What an antibody needs on UPF0235 protein PHYC_00825, one replacement at a time

The target is UPF0235 protein PHYC_00825, from Phycisphaerae: MRVKIEEEAKSRGSPPACRLSVKVVPGSRKSQIVGVLGDRLKIKVAAPPEDGRANRAMCELLAGALGISSRGVSVIAGLTHPEKTVRVEGLTGPQVRTRLGV
The starting antibody, heavy and light variable domains, each numbered straight along its chain: VH: QVQLLQGGAGLLKPSETLSLTCAVYGGSFSGYAWSWIRQPPGKGLEWIGEIFSNGYTNYNPSLESRISISVDTSKNQVFLRVRFVTAADTAVYFCSGDDISGDLPRTFDIWGQGTMVTVSS VL: DIVMTQSPLSLPVTPGEPASISCRSSQSFLNGVPSNNLVWYLQKPGQAPHLLIYLASTRFSGVPGRFSGSGSGTDFTLKISRVEVEDVGVYYCMQHFLGIFTFGQGTKLEIK

The structures and binding outcomes below were all computed, not measured, and any of them could be mistaken.

1. The first round paired heavy Tyr56→Asn + light Asn31→Glu, and relative to the template (the best design so far) the pair was predicted to be beneficial for binding the target. Heavy residue 56 sits in CDR-H2, where the tyrosine had rested against Ala63 and Gly64 on a target helix. The asparagine's side chain instead made hydrogen bonds to the target backbone at Ala63 and Ile68, while touching Gly64 and Gly67. Light residue 31, in CDR-L1, stayed at the fringe, close to target Val36 both before and after. A small polar amide probably suits this stretch of exposed backbone, but the two replacements were never separated, so the credit stays shared. Both were carried into the new template.

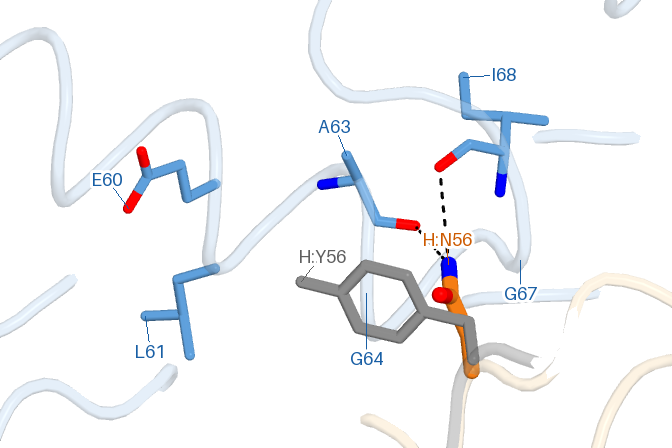
Close-up of heavy Tyr56→Asn, with the old side chain in gray, the new one in orange and target residues including Ala63, Gly64, Gly67 and Ile68 in blue. These views use one predicted model apiece and draw its polar contacts as dashes; the text goes by what most predictions agree on, which may be fewer bonds.

2. The next round changed two neighbors in CDR-L3. The predicted binding outcome for light His96→Leu + light Leu98→Trp, with the template as the point of comparison, was a large loss. Leu96 still touched target Leu100 and Gly101, as the histidine had. Trp98 kept its backbone pairing with Leu100 and even spread onto more of the target, adding Val36, Leu41 and Val102. Yet the antibody settled in a shifted position, and on the heavy chain Asn56 lost its contact with Gly67, Gly102 its backbone hydrogen bond to Gln95, and Asp103 its contact with Pro94. The tryptophan's extra bulk may have forced that shift, though the pair can't be untangled. The template stayed as it was.

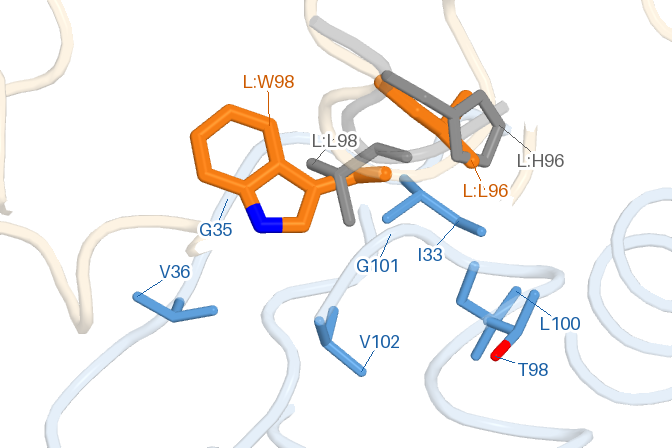
Close-up of light His96→Leu and light Leu98→Trp, with target residues including Ile33, Val36, Leu100 and Val102.

3. The light Ser35→Ile variant, set against the template, was predicted to be an equivalent binder of the target. This CDR-L1 serine had only grazed Gly101 and Val102 in a target loop, and the isoleucine made no lasting contact of its own. Nearby, light Val33 picked up a contact with target Val36. With so little at stake at position 35, a swap from small and polar to large and greasy probably had little to act on. The replacement was not kept.

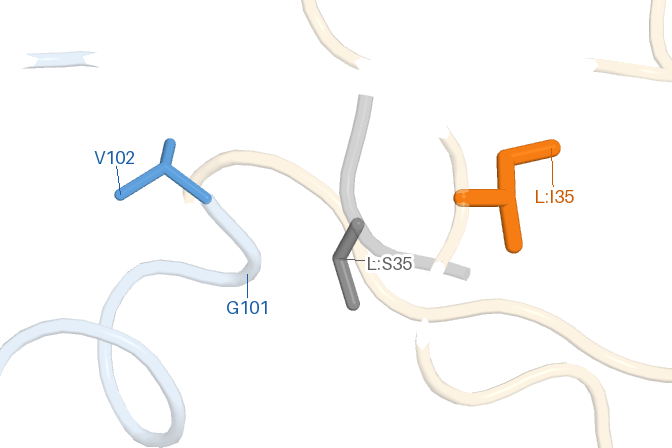
Close-up of light Ser35→Ile, with target residues Gly101 and Val102.

4. The light Val33→Asp variant was expected to show binding on par with the template. In CDR-L1, the valine had lain at the edge of the interface, near the target's first residue, Met1. The aspartate did much more there: it packed against Met1, and both its backbone and its side chain hydrogen-bonded to that residue's backbone. The contacts alone don't explain why this brought no predicted gain. One possibility is that a chain end is flexible, so holding it earns little. The valine stayed.

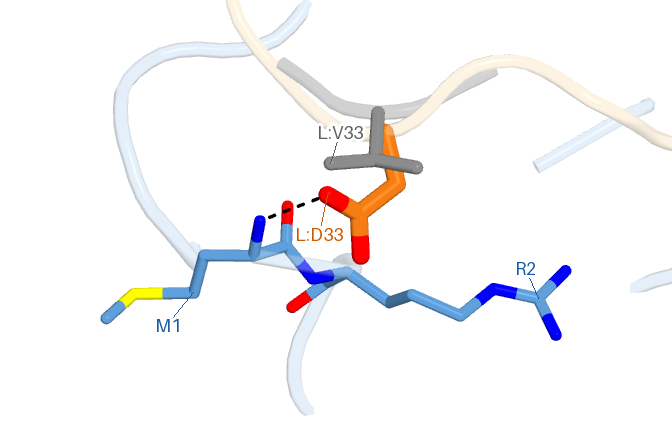
Close-up of light Val33→Asp, with target residues Met1 and Arg2.

5. This round joined heavy Asn54→Tyr + light Leu98→Glu, which was predicted to be, relative to the template, strongly detrimental to binding the target. In CDR-H2, Asn54 had used its side chain to hydrogen-bond the backbone of Gly67. In CDR-L3, Leu98 had packed against Ile33, Val34 and Gly35 on a target strand, with its backbone paired to Leu100. With both replaced, the model could no longer place the antibody reliably, so there are no new contacts to read. A negative charge set against a largely greasy strand is a likely contributor, but the tyrosine can't be cleared. Neither replacement was carried forward.

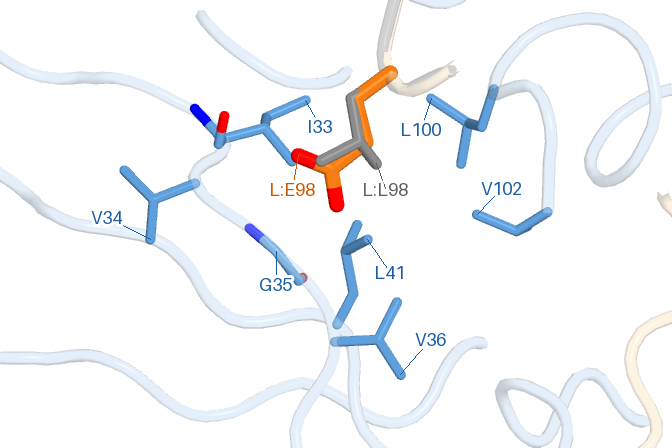
Close-up of light Leu98→Glu, with the variant laid onto the earlier design's pose and target residues including Ile33, Val34, Gly35 and Leu100.

6. The predicted binding outcome for light Gly32→Ile, with the template as the point of comparison, was a loss. The glycine, in CDR-L1, had merely skirted target Met1 and Val36. The isoleucine found no stable partner on the target, and light His96, over in CDR-L3, lost its contact with Gly101. A bulky side chain where there had been none may have disturbed the loop without offering anything in return. The glycine was retained.

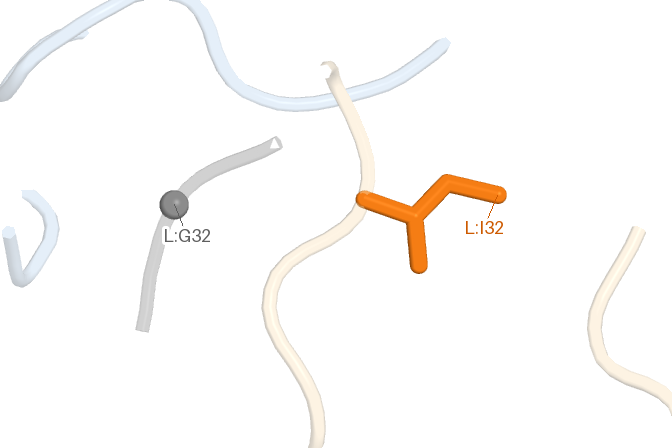
Close-up of light Gly32→Ile, with the old binder laid onto the new pose and no target residue near enough to be drawn.

7. The heavy Phe52→Tyr variant, set against the template, was predicted to be a stronger binder of the target. Phe52, in CDR-H2, had packed against Leu66 and Gly67 where a target helix runs into a loop. Tyr52 held both contacts and added a hydrogen bond from its side chain to the backbone of Ala65. The two side chains differ only by a hydroxyl group, so the likely reading is that the ring kept its place while the added polar group found a partner. Tyr52 joined the template.

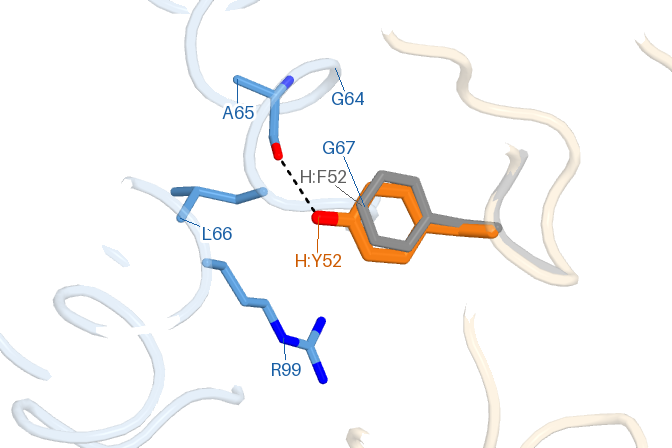
Close-up of heavy Phe52→Tyr, with target residues including Ala65, Leu66 and Gly67.

8. The heavy Asp103→Ser variant was expected to show weaker binding than the template. Asp103, in CDR-H3, had packed against target Pro94, and the serine made no steady contact. The antibody also moved. Heavy Tyr52 gave up its hydrogen bond to Ala65 and its contacts with Leu66 and Gly67, touching Gly64 and Ala65 instead, while heavy Asn54 gained a hydrogen bond to the backbone of Glu60. Serine is smaller and uncharged, so it probably could not fill the aspartate's role. The aspartate stayed in the template.

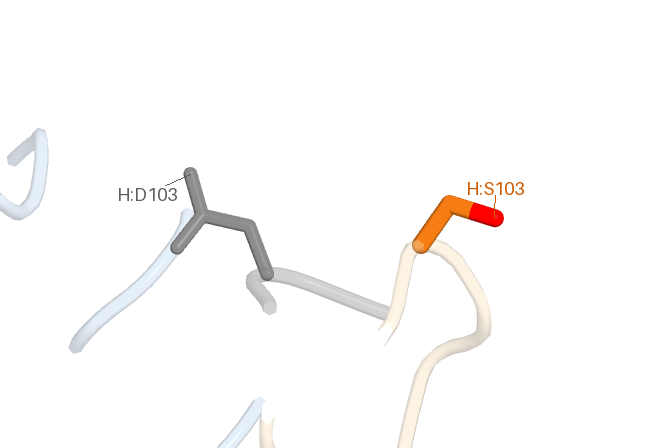
Close-up of heavy Asp103→Ser, with the old binder laid onto the new pose and no target residue near enough to be drawn.

9. The same position was tried again with a greasy side chain. Heavy Asp103→Leu was, relative to the template, predicted to be strongly detrimental to binding the target. The leucine also failed to keep the contact with Pro94. Farther away, heavy Asn56 lost its hydrogen bond to Ile68, and light Leu98 lost its packing on Ile33 and Val34. Leucine is no smaller than aspartate, so size alone can't account for both results here. What serine and leucine both lack is the negative charge, which may matter, although the contacts show no charged partner for it. Asp103 was kept.

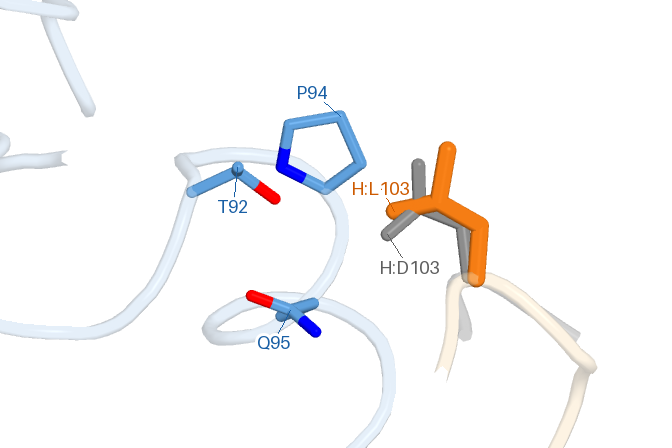
Close-up of heavy Asp103→Leu, with target residues Thr92, Pro94 and Gln95.

10. The predicted binding outcome for heavy Tyr52→Ala + light Leu30→Tyr, with the template as the point of comparison, was a large loss. Tyr52 had been hydrogen-bonding the backbone of Ala65 and packing against Leu66 and Gly67. Light Leu30, in CDR-L1, had only come near Val36. The model found no dependable placement for the variant. Alanine has neither the ring nor the hydroxyl, so losing them may well have hurt, but the new light-chain tyrosine came with it and the two can't be told apart. The template was unchanged.

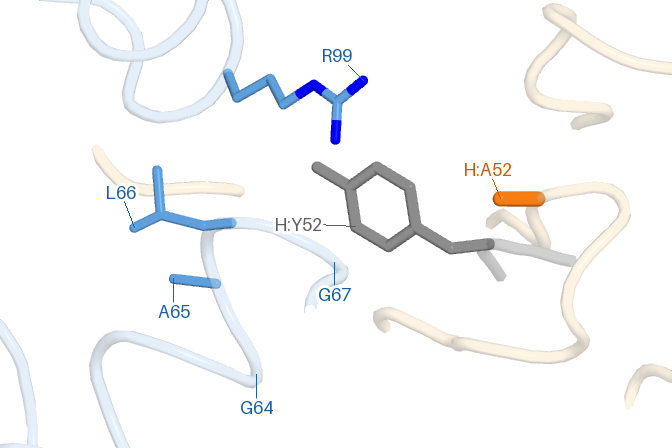
Close-up of heavy Tyr52→Ala, with target residues including Ala65, Leu66 and Gly67.

11. The light Gly99→Val variant, set against the template, was predicted to be a stronger binder of the target. The glycine, in CDR-L3, had sat close to target Arg99 and Leu100 without engaging either firmly. The valine packed against Leu100, and its backbone formed a hydrogen bond with the backbone of the same residue. Heavy Tyr52 also gained a contact with Ala65. A modest greasy side chain beside a leucine is a natural match, which probably helped. Val99 became part of the template.

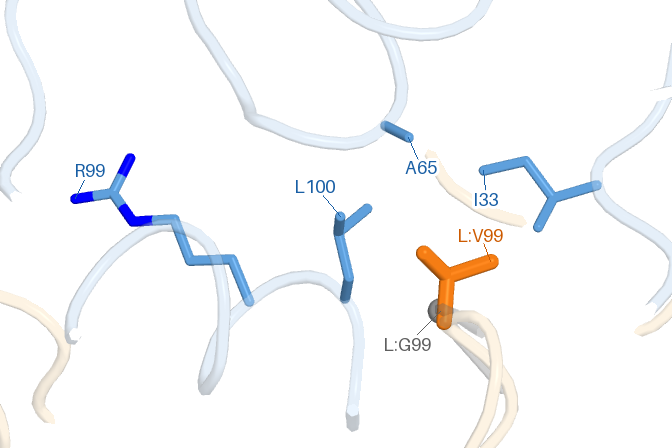
Close-up of light Gly99→Val, with target residues including Arg99 and Leu100.

12. The heavy Ile100→Tyr variant was expected to show weaker binding than the template. Ile100, in CDR-H3, had reached target Arg99 through a hydrogen bond from its own backbone. The tyrosine packed against Arg99 but lost that bond. The larger side chain may have pushed the loop's backbone out of place, and the new contact apparently did not make up for it. The isoleucine remained.

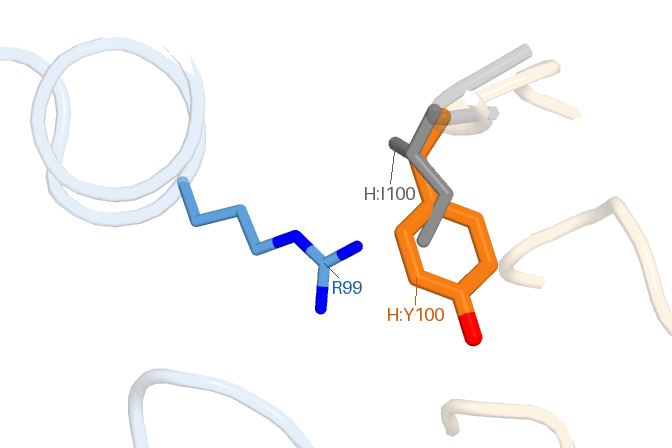
Close-up of heavy Ile100→Tyr, with target residue Arg99.

13. Light His96→Thr was, relative to the template, predicted to be strongly detrimental to binding the target. In the template, the histidine's side chain hydrogen-bonded the backbone of Thr98 and packed against Arg99 and Gly101, at the end of a target helix. With threonine there, the model could not settle on a credible placement. Threonine is polar but small and has no ring, so it probably could not cover the same surface. The histidine was kept.

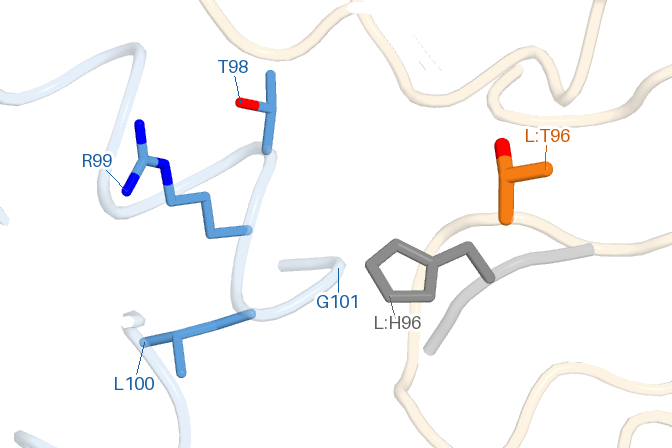
Close-up of light His96→Thr, with the variant laid onto the earlier design's pose and target residues Thr98, Arg99, Leu100 and Gly101.

14. The predicted binding outcome for heavy Asn54→Leu, with the template as the point of comparison, was a wash. The leucine gave up the hydrogen bond to the backbone of Gly67 and packed against Ile68 instead. Alongside it, heavy Tyr52 lost its contact with Ala65, and heavy Asn56 lost its hydrogen bond to Ala63. Greasy contact with an isoleucine may have offset the lost polar ones. Asn54 stayed in place.

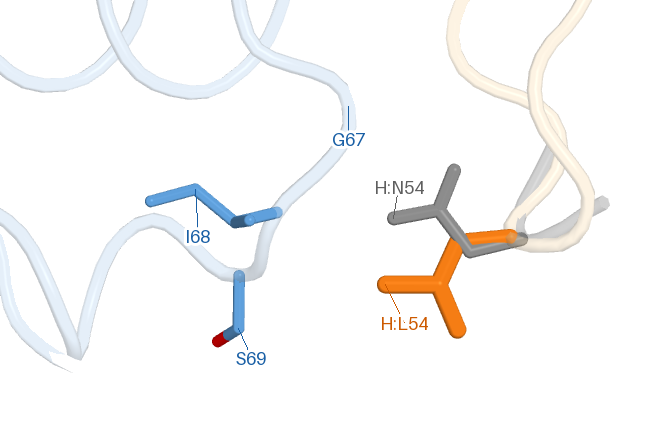
Close-up of heavy Asn54→Leu, with target residues Gly67, Ile68 and Ser69.

15. The heavy Asn56→Tyr + heavy Arg106→Asp variant, set against the template, was predicted to be a far weaker binder of the target. The first replacement restored the starting tyrosine, giving up the asparagine's hydrogen bonds to Ala63 and Ile68. The second, in CDR-H3, reversed the charge of an arginine that had packed against Thr98. No trustworthy placement emerged. Losing the arginine's long side chain may have hurt, but the result belongs to the pair. Neither replacement was kept.

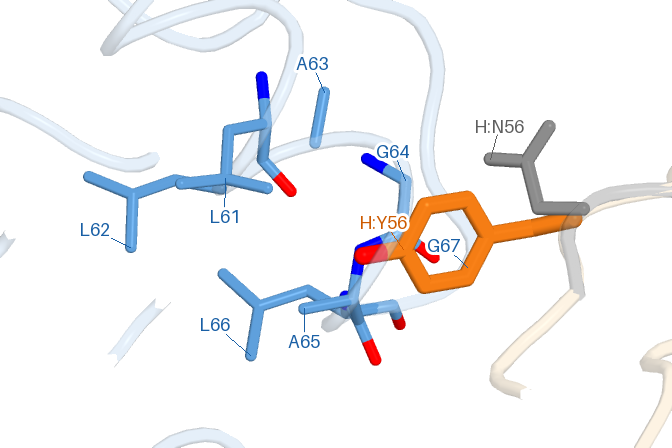
Close-up of heavy Asn56→Tyr, with the variant laid onto the earlier design's pose and target residues including Ala63, Gly64 and Gly67.

The best design was therefore the template that came out of round 11. It carries heavy Phe52→Tyr and Tyr56→Asn with light Asn31→Glu and Gly99→Val, and it was predicted to bind far better than the starting antibody.

The final antibody, heavy and light variable domains: VH: QVQLLQGGAGLLKPSETLSLTCAVYGGSFSGYAWSWIRQPPGKGLEWIGEIYSNGNTNYNPSLESRISISVDTSKNQVFLRVRFVTAADTAVYFCSGDDISGDLPRTFDIWGQGTMVTVSS VL: DIVMTQSPLSLPVTPGEPASISCRSSQSFLEGVPSNNLVWYLQKPGQAPHLLIYLASTRFSGVPGRFSGSGSGTDFTLKISRVEVEDVGVYYCMQHFLVIFTFGQGTKLEIK

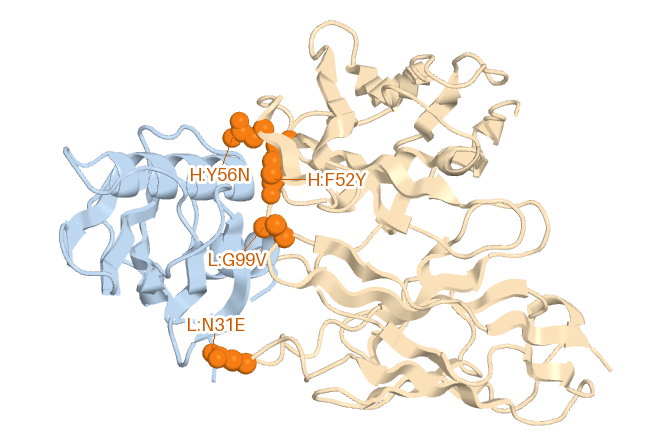
The whole final complex, with the target in pale blue, the antibody in pale orange and the side chains that differ from the start as orange spheres.

What this target wants from a binder, as far as the predictions go, is a heavy chain that reads exposed backbone and a light chain that lies against greasy surface. In CDR-H2, they favor tyrosine at 52, which offers both a ring and a hydroxyl around Ala65 to Gly67. They also favor asparagine at 56 for the backbone of Ala63 and Ile68, though both tests there came with a second replacement. Position 54 looks tolerant of leucine, which was predicted to do as well as asparagine, but tyrosine there was part of a pair that fared far worse. Asn58, bonded to the backbone of Ala65, and Glu64, in a salt bridge with Lys30, also belong to the modelled interface but were never tested.

In CDR-H3, the predictions favor keeping Asp103, since both a small polar and a greasy substitute were expected to cost binding, and Ile100, whose backbone reaches Arg99. Arg106 is worth keeping with less certainty, because it was changed only alongside position 56.

In CDR-L3, histidine at 96 seems to combine a ring with hydrogen bonding, and neither leucine, in a pair, nor threonine, alone, was predicted to replace it. Leucine at 98 suits the strand from Ile33 to Gly35, and charge or much greater bulk there is best avoided, though both were tested only in pairs. Valine at 99 adds grip on Leu100. CDR-L1 offers less: changes at 33 and 35 were predicted to make little difference, while bulk at 32 was expected to hurt. The broader caution is that extra contacts, as with Trp98 and Asp33, did not by themselves bring better predicted binding.